Designing a minibinder against an Acetobacteraceae HIT domain protein

The site on this HIT domain-containing protein from Acetobacteraceae poses a problem of mixed chemistry. Greasy side chains lie among acidic, basic and neutral polar ones, spread over helices, strands and loops. A binder has to cover the nonpolar surface while finding partners for the polar groups it takes away from water. All structures and binding outcomes here are computed, and none has been checked by experiment.

Target sequence: MTDVIAQRVAAARCGSNPSVIGRMKSGWLVIGQTQPLPGYCQLLADPVVPTINDLKGEARAQYLADMAAVGDALLAVTDAVRINYETWCNLAPSLHTHIVPRYASEDPEKATRPAGTVYDYDAARPFSLEQDGPFMEAMRRYLDLA

Starting binder, 67 residues: MSDFIRISLEEFRRMVEFLPSAGNSAPQLSVDEYVDLVRRLQQGEPLDDPEERDALERVFFALEAYL

Predicted starting complex, target first:
């Protein structure tokens, strides 16, 4: 049974996923469906595998390097002071990593907690190409993506 | 509308069954009600009721935090 992450990868492959920022060596960089924190992105592994531990050797090294490169881009493109990398894959068991910028302007009571425990993703602004397009382009330029 | 309407109803049911135990946002509808909305969309039925559209969109976004 194909999960939602695998469907997003399939849509990215055929050019029909509007959230795609660009193709990295290990998979697809996409903007988060909502923006509880500005610049929230995901790296979706392609080829689709269940876990990071199913990647071996150069493939694993590349996925980890791509994760960090996205974080570098976020630190350059936004005012984020730290990047959280969250690889769960329990509910949707195809490898992907949430890449979440964290800001000095966050509420102090929330700033030290995992974003998913203190921000309502369902109440957050949905991504939009009109509003997020400049951010997505800045990320592509920094990462040298097509 | 979203990648969640492109998966099987069985898979979508499994995902929404998870949400009541997660705690951050109470689901607006029952599991059966959510599955019915996705089934109707998959069959080509437009969802004209703004409350049904909002409930479905919100549950899709709620799932994002737990993927």
């Amino acid at each position: 049974m194909t999960d939602v992450i695998a469907q997003r990868v399939a849509a990215a492959r055929c050019g029909s996923n509007p959230s795609v920022i660009g193709r990295m060596k290990s998979g697809w960089l996409v903007i988060g469906q909502t923006q509880p924190l500005p610049g929230y992105c995901q790296l979706l592994a392609d080829p689709v595998v269940p876990t990071i531990n199913d990647l071996k050797g150069e493939a694993r090294a590349q996925y980890l390097a791509d994760m960090a490169a996205v974080g570098d881009a976020l630190l350059a493109v936004t005012d984020a002071v730290r990047i959280n990398y969250e690889t769960w894959c329990n509910l949707a068991p195809s490898l992907h990593t949430h890449i979440v910028p964290r800001y000095a302007s966050e509420d102090p009571e929330k700033a030290t907690r995992p974003a998913g425990t203190v921000y309502d993703y369902d109440a957050a602004r949905p991504f939009s190409l009109e509003q997020d397009g400049p951010f997505m382009e800045a990320m592509r330029r920094y990462l040298d993506l097509a | 509308m979203s990648d969640f309407i492109r998966i099987s109803l069985e898979e979508f049911r499994r995902m929404v069954e998870f949400l009541p135990s997660a705690g951050n946002s109470a689901p607006q509808l029952s599991v059966d009600e959510y599955v019915d909305l996705v089934r109707r969309l998959q069959q080509g039925e437009p969802l004209d009721d703004p409350e049904e559209r909002d409930a479905l969109e919100r549950v899709f976004f709620a799932l994002e935090a737990y993927l």

In the starting model, the binder's first helix lies against the target helix bearing Val4, Gln7 and Arg8. Its second helix meets target Leu91, and its fourth reaches target Gln33, Tyr121 and Asp122. Each trial mutates the running best, initially this starting binder.

What is the expected outcome of M15W with E64W? Binding is likely impaired relative to the start. Binder Met15, in the second helix, packs against target Leu91, while Glu64, in the fourth, forms a salt bridge with target Arg8 and rests on Gln33. The variant cannot be placed reliably on the target. Tryptophan is bulky and cannot replace the charge pairing, but either mutation could be responsible.

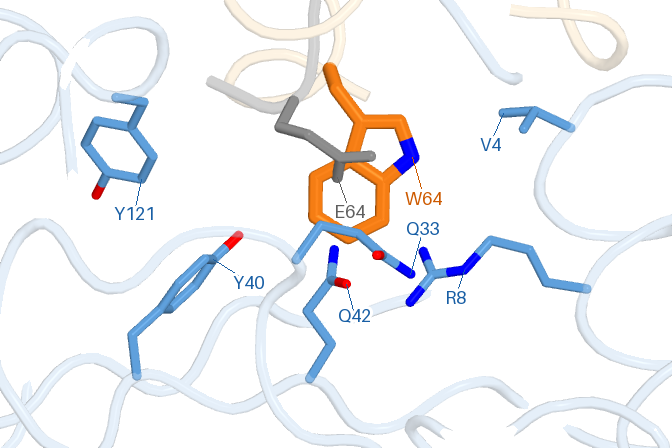
E64W near target Arg8, Gln33 and Gln42, with the old side chain gray, the new one orange and target residues blue. Here and below, any dashes link polar atoms that lie close in one sampled model; a bond that most other predictions lack is treated as absent in the text.

Which direction does predicted affinity move with R14I, R58E and L67F? Downward, and the binding mode becomes uncertain. In the start, binder Arg14 hydrogen-bonds to the backbone of target Leu91, Arg58 pairs with target Asp122, and the terminal Leu67 packs against target Val4 and Ala92. Isoleucine's side chain cannot donate that hydrogen bond, glutamate would repel the aspartate, and phenylalanine needs more room. The trial does not separate these possible costs.

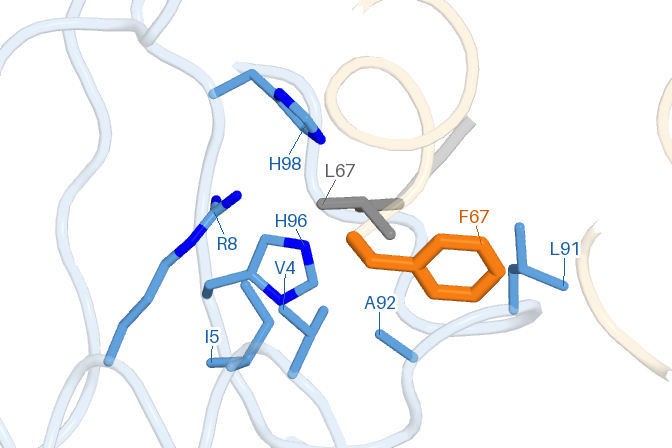
L67F laid onto the earlier pose, near target Val4, Ala92 and His96.

Does I7K disrupt the modelled association with the target? Yes, it does. Binder Ile7, in the loop after the first helix, packs against target Asp3. Lysine might seem a natural partner for that acid, yet no dependable complex emerges. The position probably relies on compact nonpolar packing more than on charge.

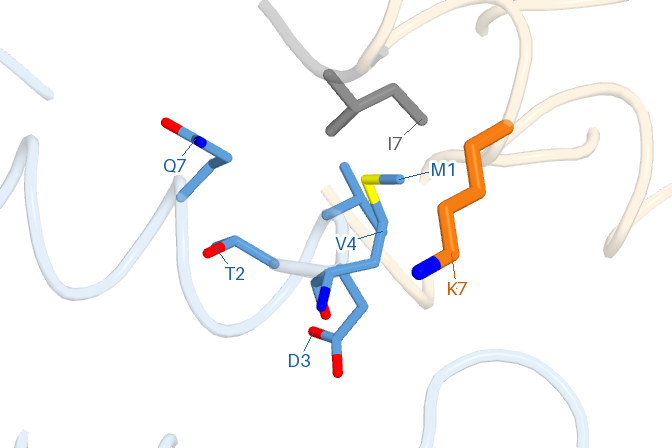
I7K laid onto the earlier pose, near target Asp3 and Val4.

True or false: the variant with F4W and L67I is predicted to bind less tightly than the running best? False; it is predicted to bind far more tightly. Binder Trp4 covers target Val4, as phenylalanine did. Ile67 keeps the packing on target Ala92 and the backbone hydrogen bond to His96, trades Val4 for Leu91, and adds a backbone-to-backbone hydrogen bond with Cys89. Elsewhere, binder Asp3 settles against target Val4 and Gln7, and Glu64 hydrogen-bonds to target Gln42. Isoleucine's branching may seat the chain end better, though neither mutation can claim the gain alone. Both are carried forward.

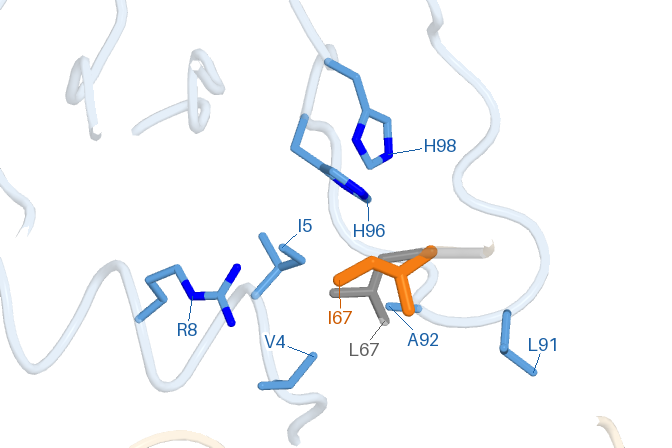
L67I beside target Leu91, Ala92 and His96.

Is the variant with D3E, R6H and E64I predicted to bind worse than the running best? Yes, far worse. Binder Asp3 and Glu64 both form salt bridges with target Arg8, and Arg6 lies against target Gln7. The variant has no credible placement. Lengthening one acid and removing the other plausibly spoils the pairing with Arg8, although the histidine may contribute too.

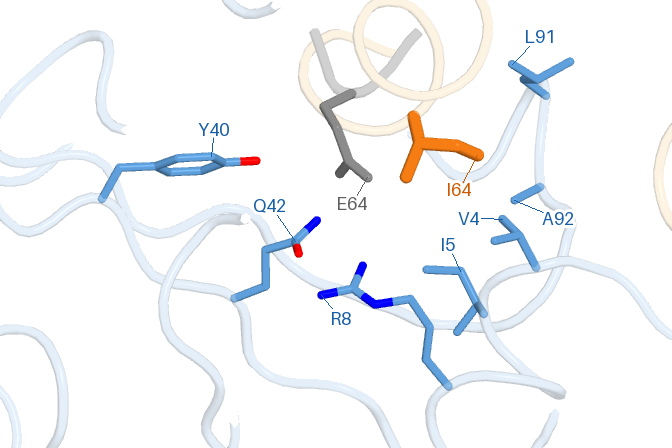
E64I near target Arg8, Tyr40 and Gln42.

Does F18I leave predicted affinity intact? No, it drops. Binder residue 18, in the second helix, touches target Leu91 with either side chain. Binder Ser25 gains a hydrogen bond to target Asp120, but those from Glu64 to target Gln42 and from Ile67 to target Cys89 disappear. The broader ring may hold the binder at an angle that supports those bonds.

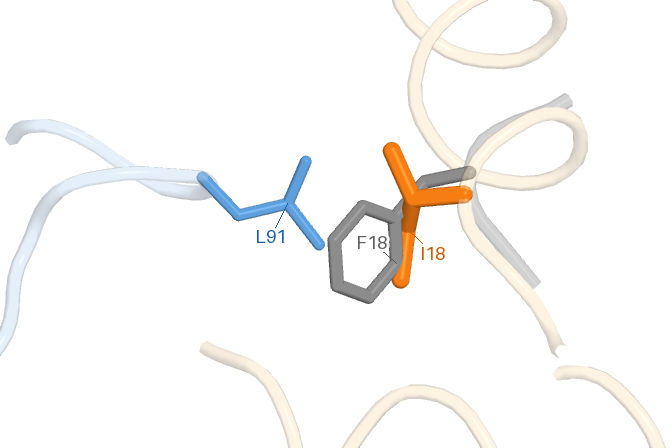
F18I beside target Leu91.

What outcome is expected from I67V? Binding is likely much impaired. Binder Ile67 packs against target Leu91 and Ala92 while its backbone bonds to Cys89 and His96. Valine keeps the branching and is just one carbon smaller, yet the model no longer settles on a complex. That carbon may supply packing that holds the terminus in place.

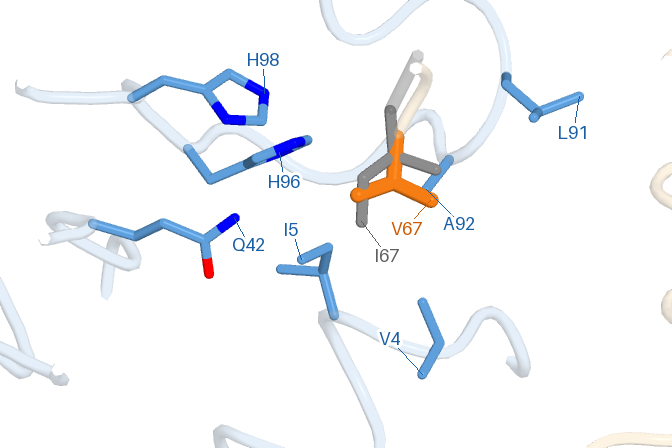
I67V near target Leu91, Ala92 and His96.

Which way does computed affinity move with W4F and F61R? Sharply downward, with no trustworthy arrangement of the two chains. W4F restores the smaller ring at the binder position facing target Val4. Binder Phe61, in the fourth helix, spreads across target Gln33, Thr34, Asp122 and Pro126. Arginine could in principle pair with Asp122, but probably replaces that ring packing poorly. The loss cannot be assigned to either mutation alone.

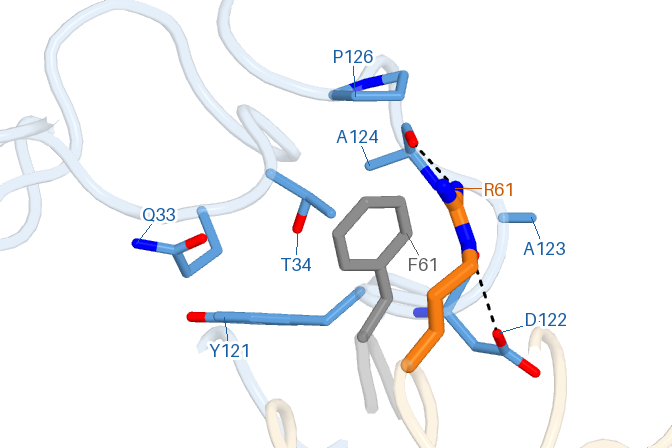
F61R near target Gln33, Thr34, Asp122 and Pro126.

Do R6N, P46T and E57Q disrupt the predicted association? No, they promote it. Binder Asn6 lies against target Gln7, as arginine did. Loop residue 46 makes no lasting target contact before or after, and Gln57, in the fourth helix, now grazes target Pro126. Binder Asp3 gains a hydrogen bond to target Gln33, while Glu64 stops packing there. Removing a positive charge near target Arg8 may help, but no mutation is isolated. All three join the running best.

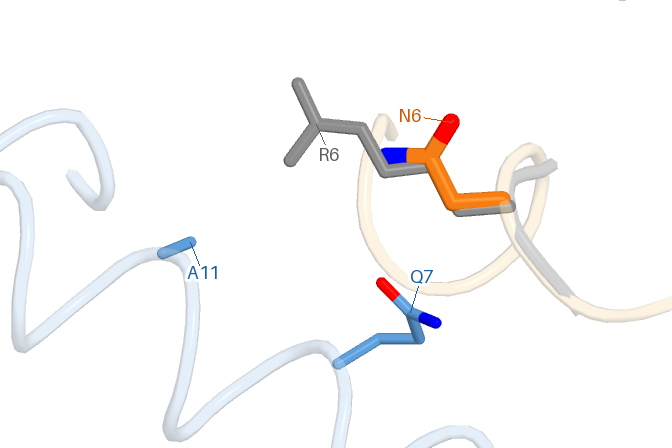
R6N beside target Gln7 and Ala11.

True or false: R14L with A65S weakens predicted binding? True, and by a wide margin, leaving the binder's position unresolved. Leucine cannot make the hydrogen bond from binder Arg14 to the backbone of target Leu91. Serine puts a hydroxyl where the methyl of binder Ala65, in the fourth helix, rests on target Tyr121. Either change could be costly.

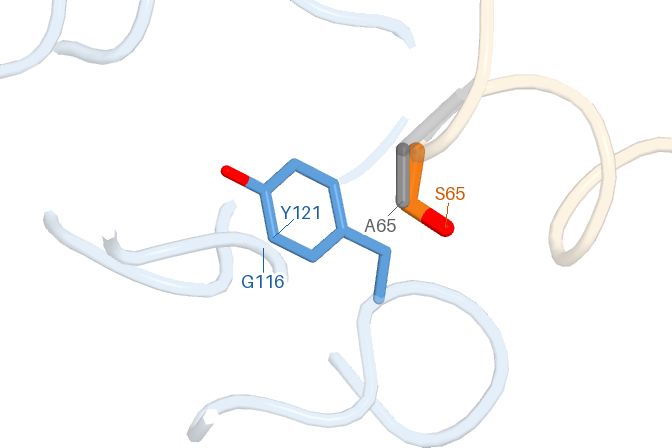
A65S near target Gly116 and Tyr121.

Is the A65L variant expected to bind worse than the running best? Yes, much worse. Where binder Ala65 packs against target Tyr121, leucine only brushes Pro36, Tyr119 and Tyr121. Binder Glu64 regains its packing on target Gln33, but binder Asp3 loses its contacts with target Val4, Gln7 and Gln33. The larger side chain seems to shift the binder out of its seat.

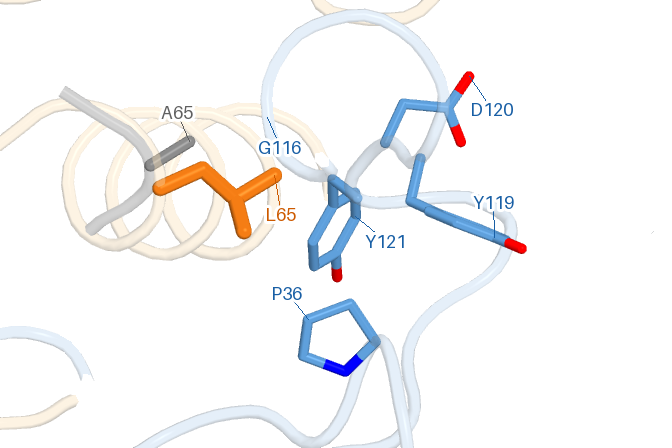
A65L near target Pro36, Tyr119 and Tyr121.

Does P20V leave modelled affinity unchanged? No, it increases. Binder residue 20, in the second helix, has no persistent target contact as either proline or valine, but binder Ala26, in the following loop, now packs against target Asp122. Replacing proline frees the backbone and might let that loop adjust, though the contacts do not establish a cause. Val20 is carried forward.

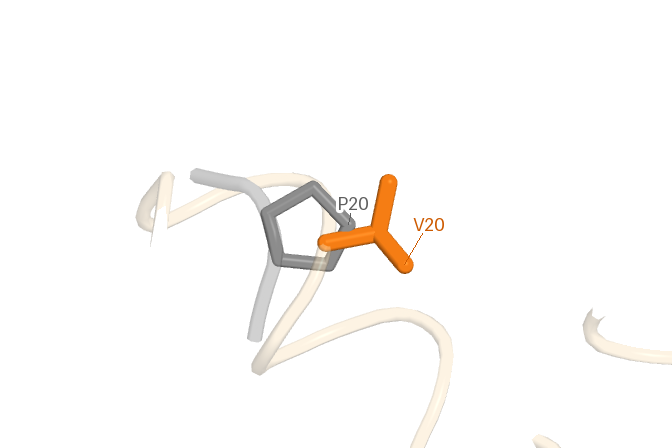
P20V, with no target residue close enough to be drawn.

What is the expected outcome of S8V with E11M? Binding is likely far poorer, and no convincing complex forms. Binder Ser8, in a loop, has no regular target partner, and Glu11, in the second helix, only skims target Met1, Thr2 and Asp3. Such light contacts do not explain the loss. These polar residues may help shape the start of the binder's second helix.

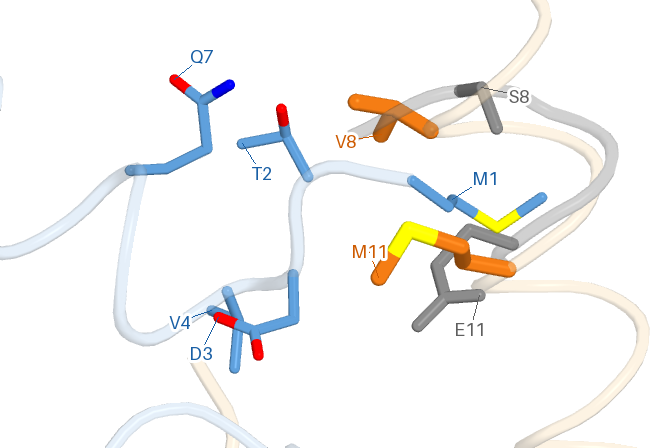
S8V and E11M laid onto the earlier pose, near target Met1, Thr2 and Asp3.

Which direction does predicted affinity take with F61Y and I67M? Steeply downward. Binder Tyr61 touches the same target residues as phenylalanine. Met67 keeps the backbone bonds and the contact with target Ala92, but packs on Val4 instead of Leu91. Binder Ala62 gains contact with target Asp122, yet Arg14 loses its bond to target Leu91, and binder Asp3 and Ile7 slip off target Gln7 and Val4, respectively. Flexible methionine may anchor less well, or tyrosine's hydroxyl may be awkward to accommodate.

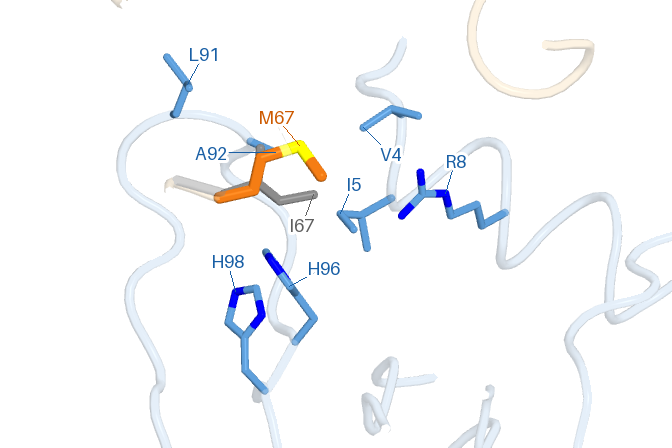
I67M near target Val4, Leu91 and Ala92.

Do F18R and R58W disrupt the computed association? Yes, severely, and the binder has no reliable position. The first mutation brings a charge to where binder Phe18 covers the greasy target Leu91. The second removes the charge with which binder Arg58 pairs with target Asp122. Both look like chemical mismatches, and their shares of the loss are unknown.

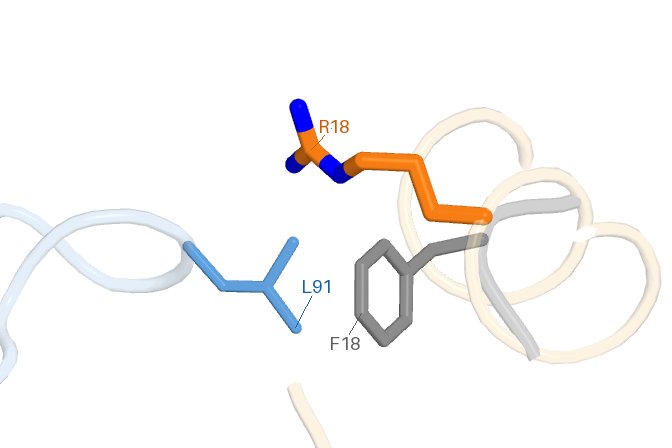
F18R laid onto the earlier pose, beside target Leu91.

True or false: the I7V variant is predicted to bind less tightly than the running best? True. Binder Ile7 by now packs against target Asp3 and Val4, and valine keeps both contacts, presumably with less surface buried. Taken with the lysine trial, this suggests a need for nonpolar bulk of about isoleucine's size.

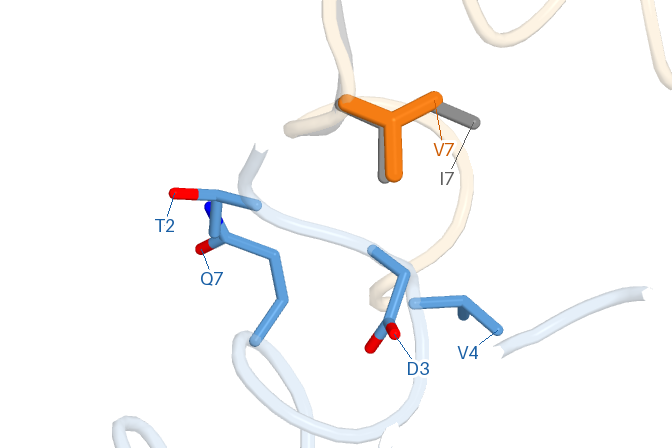
I7V beside target Asp3 and Val4.

Is the M1H variant worse at binding in the model? Yes, it is. The binder's Met1 makes only glancing contact with target Gln33, and histidine makes no sustained contact. Binder Asp3 also loses its packing on target Gln7. The chain's first residue may help position the first helix, but the evidence is thin.

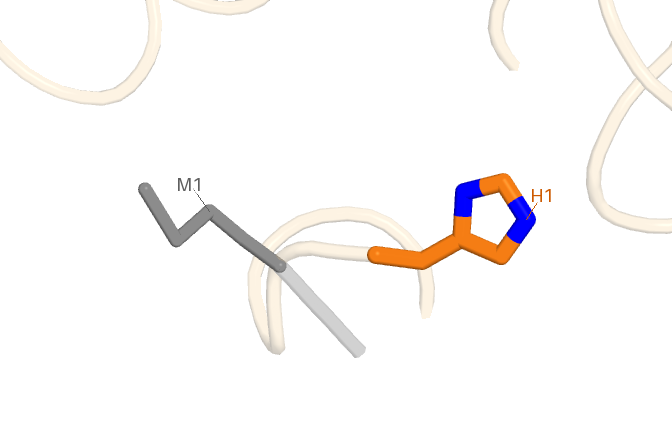
M1H, with the old binder laid onto the new pose and no target residue close enough to be drawn.

Does A65L leave predicted affinity intact now that Val20 is present? No, it drops, though by less than before. This time binder Leu65 packs against target Gly116 as well as Tyr121, but binder Asp3 and Asn6 both lose target Gln7. Extra local packing again appears to come at the expense of the first helix.

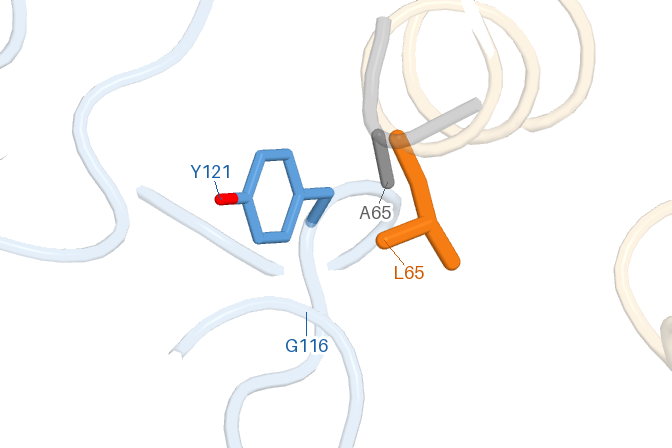
A65L beside target Gly116 and Tyr121.

What outcome is expected from D3Y with E64F? Binding is likely greatly impaired, with no dependable model of the complex. Binder Asp3 and Glu64 both pair with target Arg8, and they hydrogen-bond to target Gln33 and Gln42, respectively. Aromatic rings remove both charges and add bulk, probably dismantling this polar network.

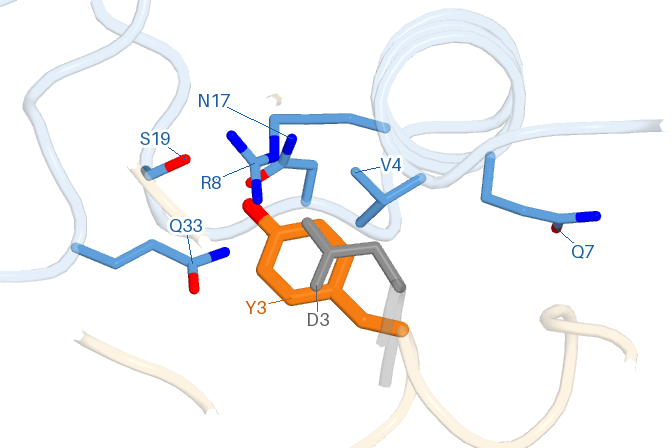
D3Y laid onto the earlier pose, near target Gln7, Arg8 and Gln33.

The overall best design carries F4W, R6N, P20V, P46T, E57Q and L67I. It is predicted to bind far better than the start, through a confidently modelled interface.

Final binder: MSDWINISLEEFRRMVEFLVSAGNSAPQLSVDEYVDLVRRLQQGETLDDPEERDALQRVFFALEAYI

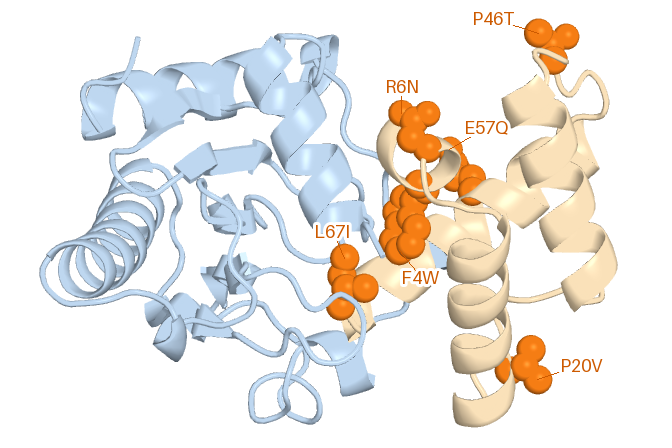
The whole final complex, with the target pale blue, the binder pale orange and side chains that differ from the start shown as orange spheres.

The predictions favor isoleucine at binder position 67, packed against target Leu91 and Ala92 with its backbone bonded to Cys89 and His96. Target Leu91 is further covered by binder Met15 and Phe18, with Arg14 bonding to its backbone. Around target Val4, the models favor isoleucine at binder position 7, and the best design has tryptophan at 4. A small alanine at 65 suits target Tyr121, and Phe61 spans the surface from target Gln33 to Pro126.

The favored design also matches charges, with binder Asp3 and Glu64 facing target Arg8 and binder Arg58 facing target Asp122. The case for these residues, as for Trp4, Arg14, Met15 and Phe61, rests on their contacts and on trials with several mutations at once. The predictions argue against removing those charges, trimming the side chains at binder positions 7, 18 and 67, putting lysine at 7, or enlarging 65 to leucine. They also favor keeping Met1 and using valine over proline at 20, so residues with little or no target contact still deserve attention.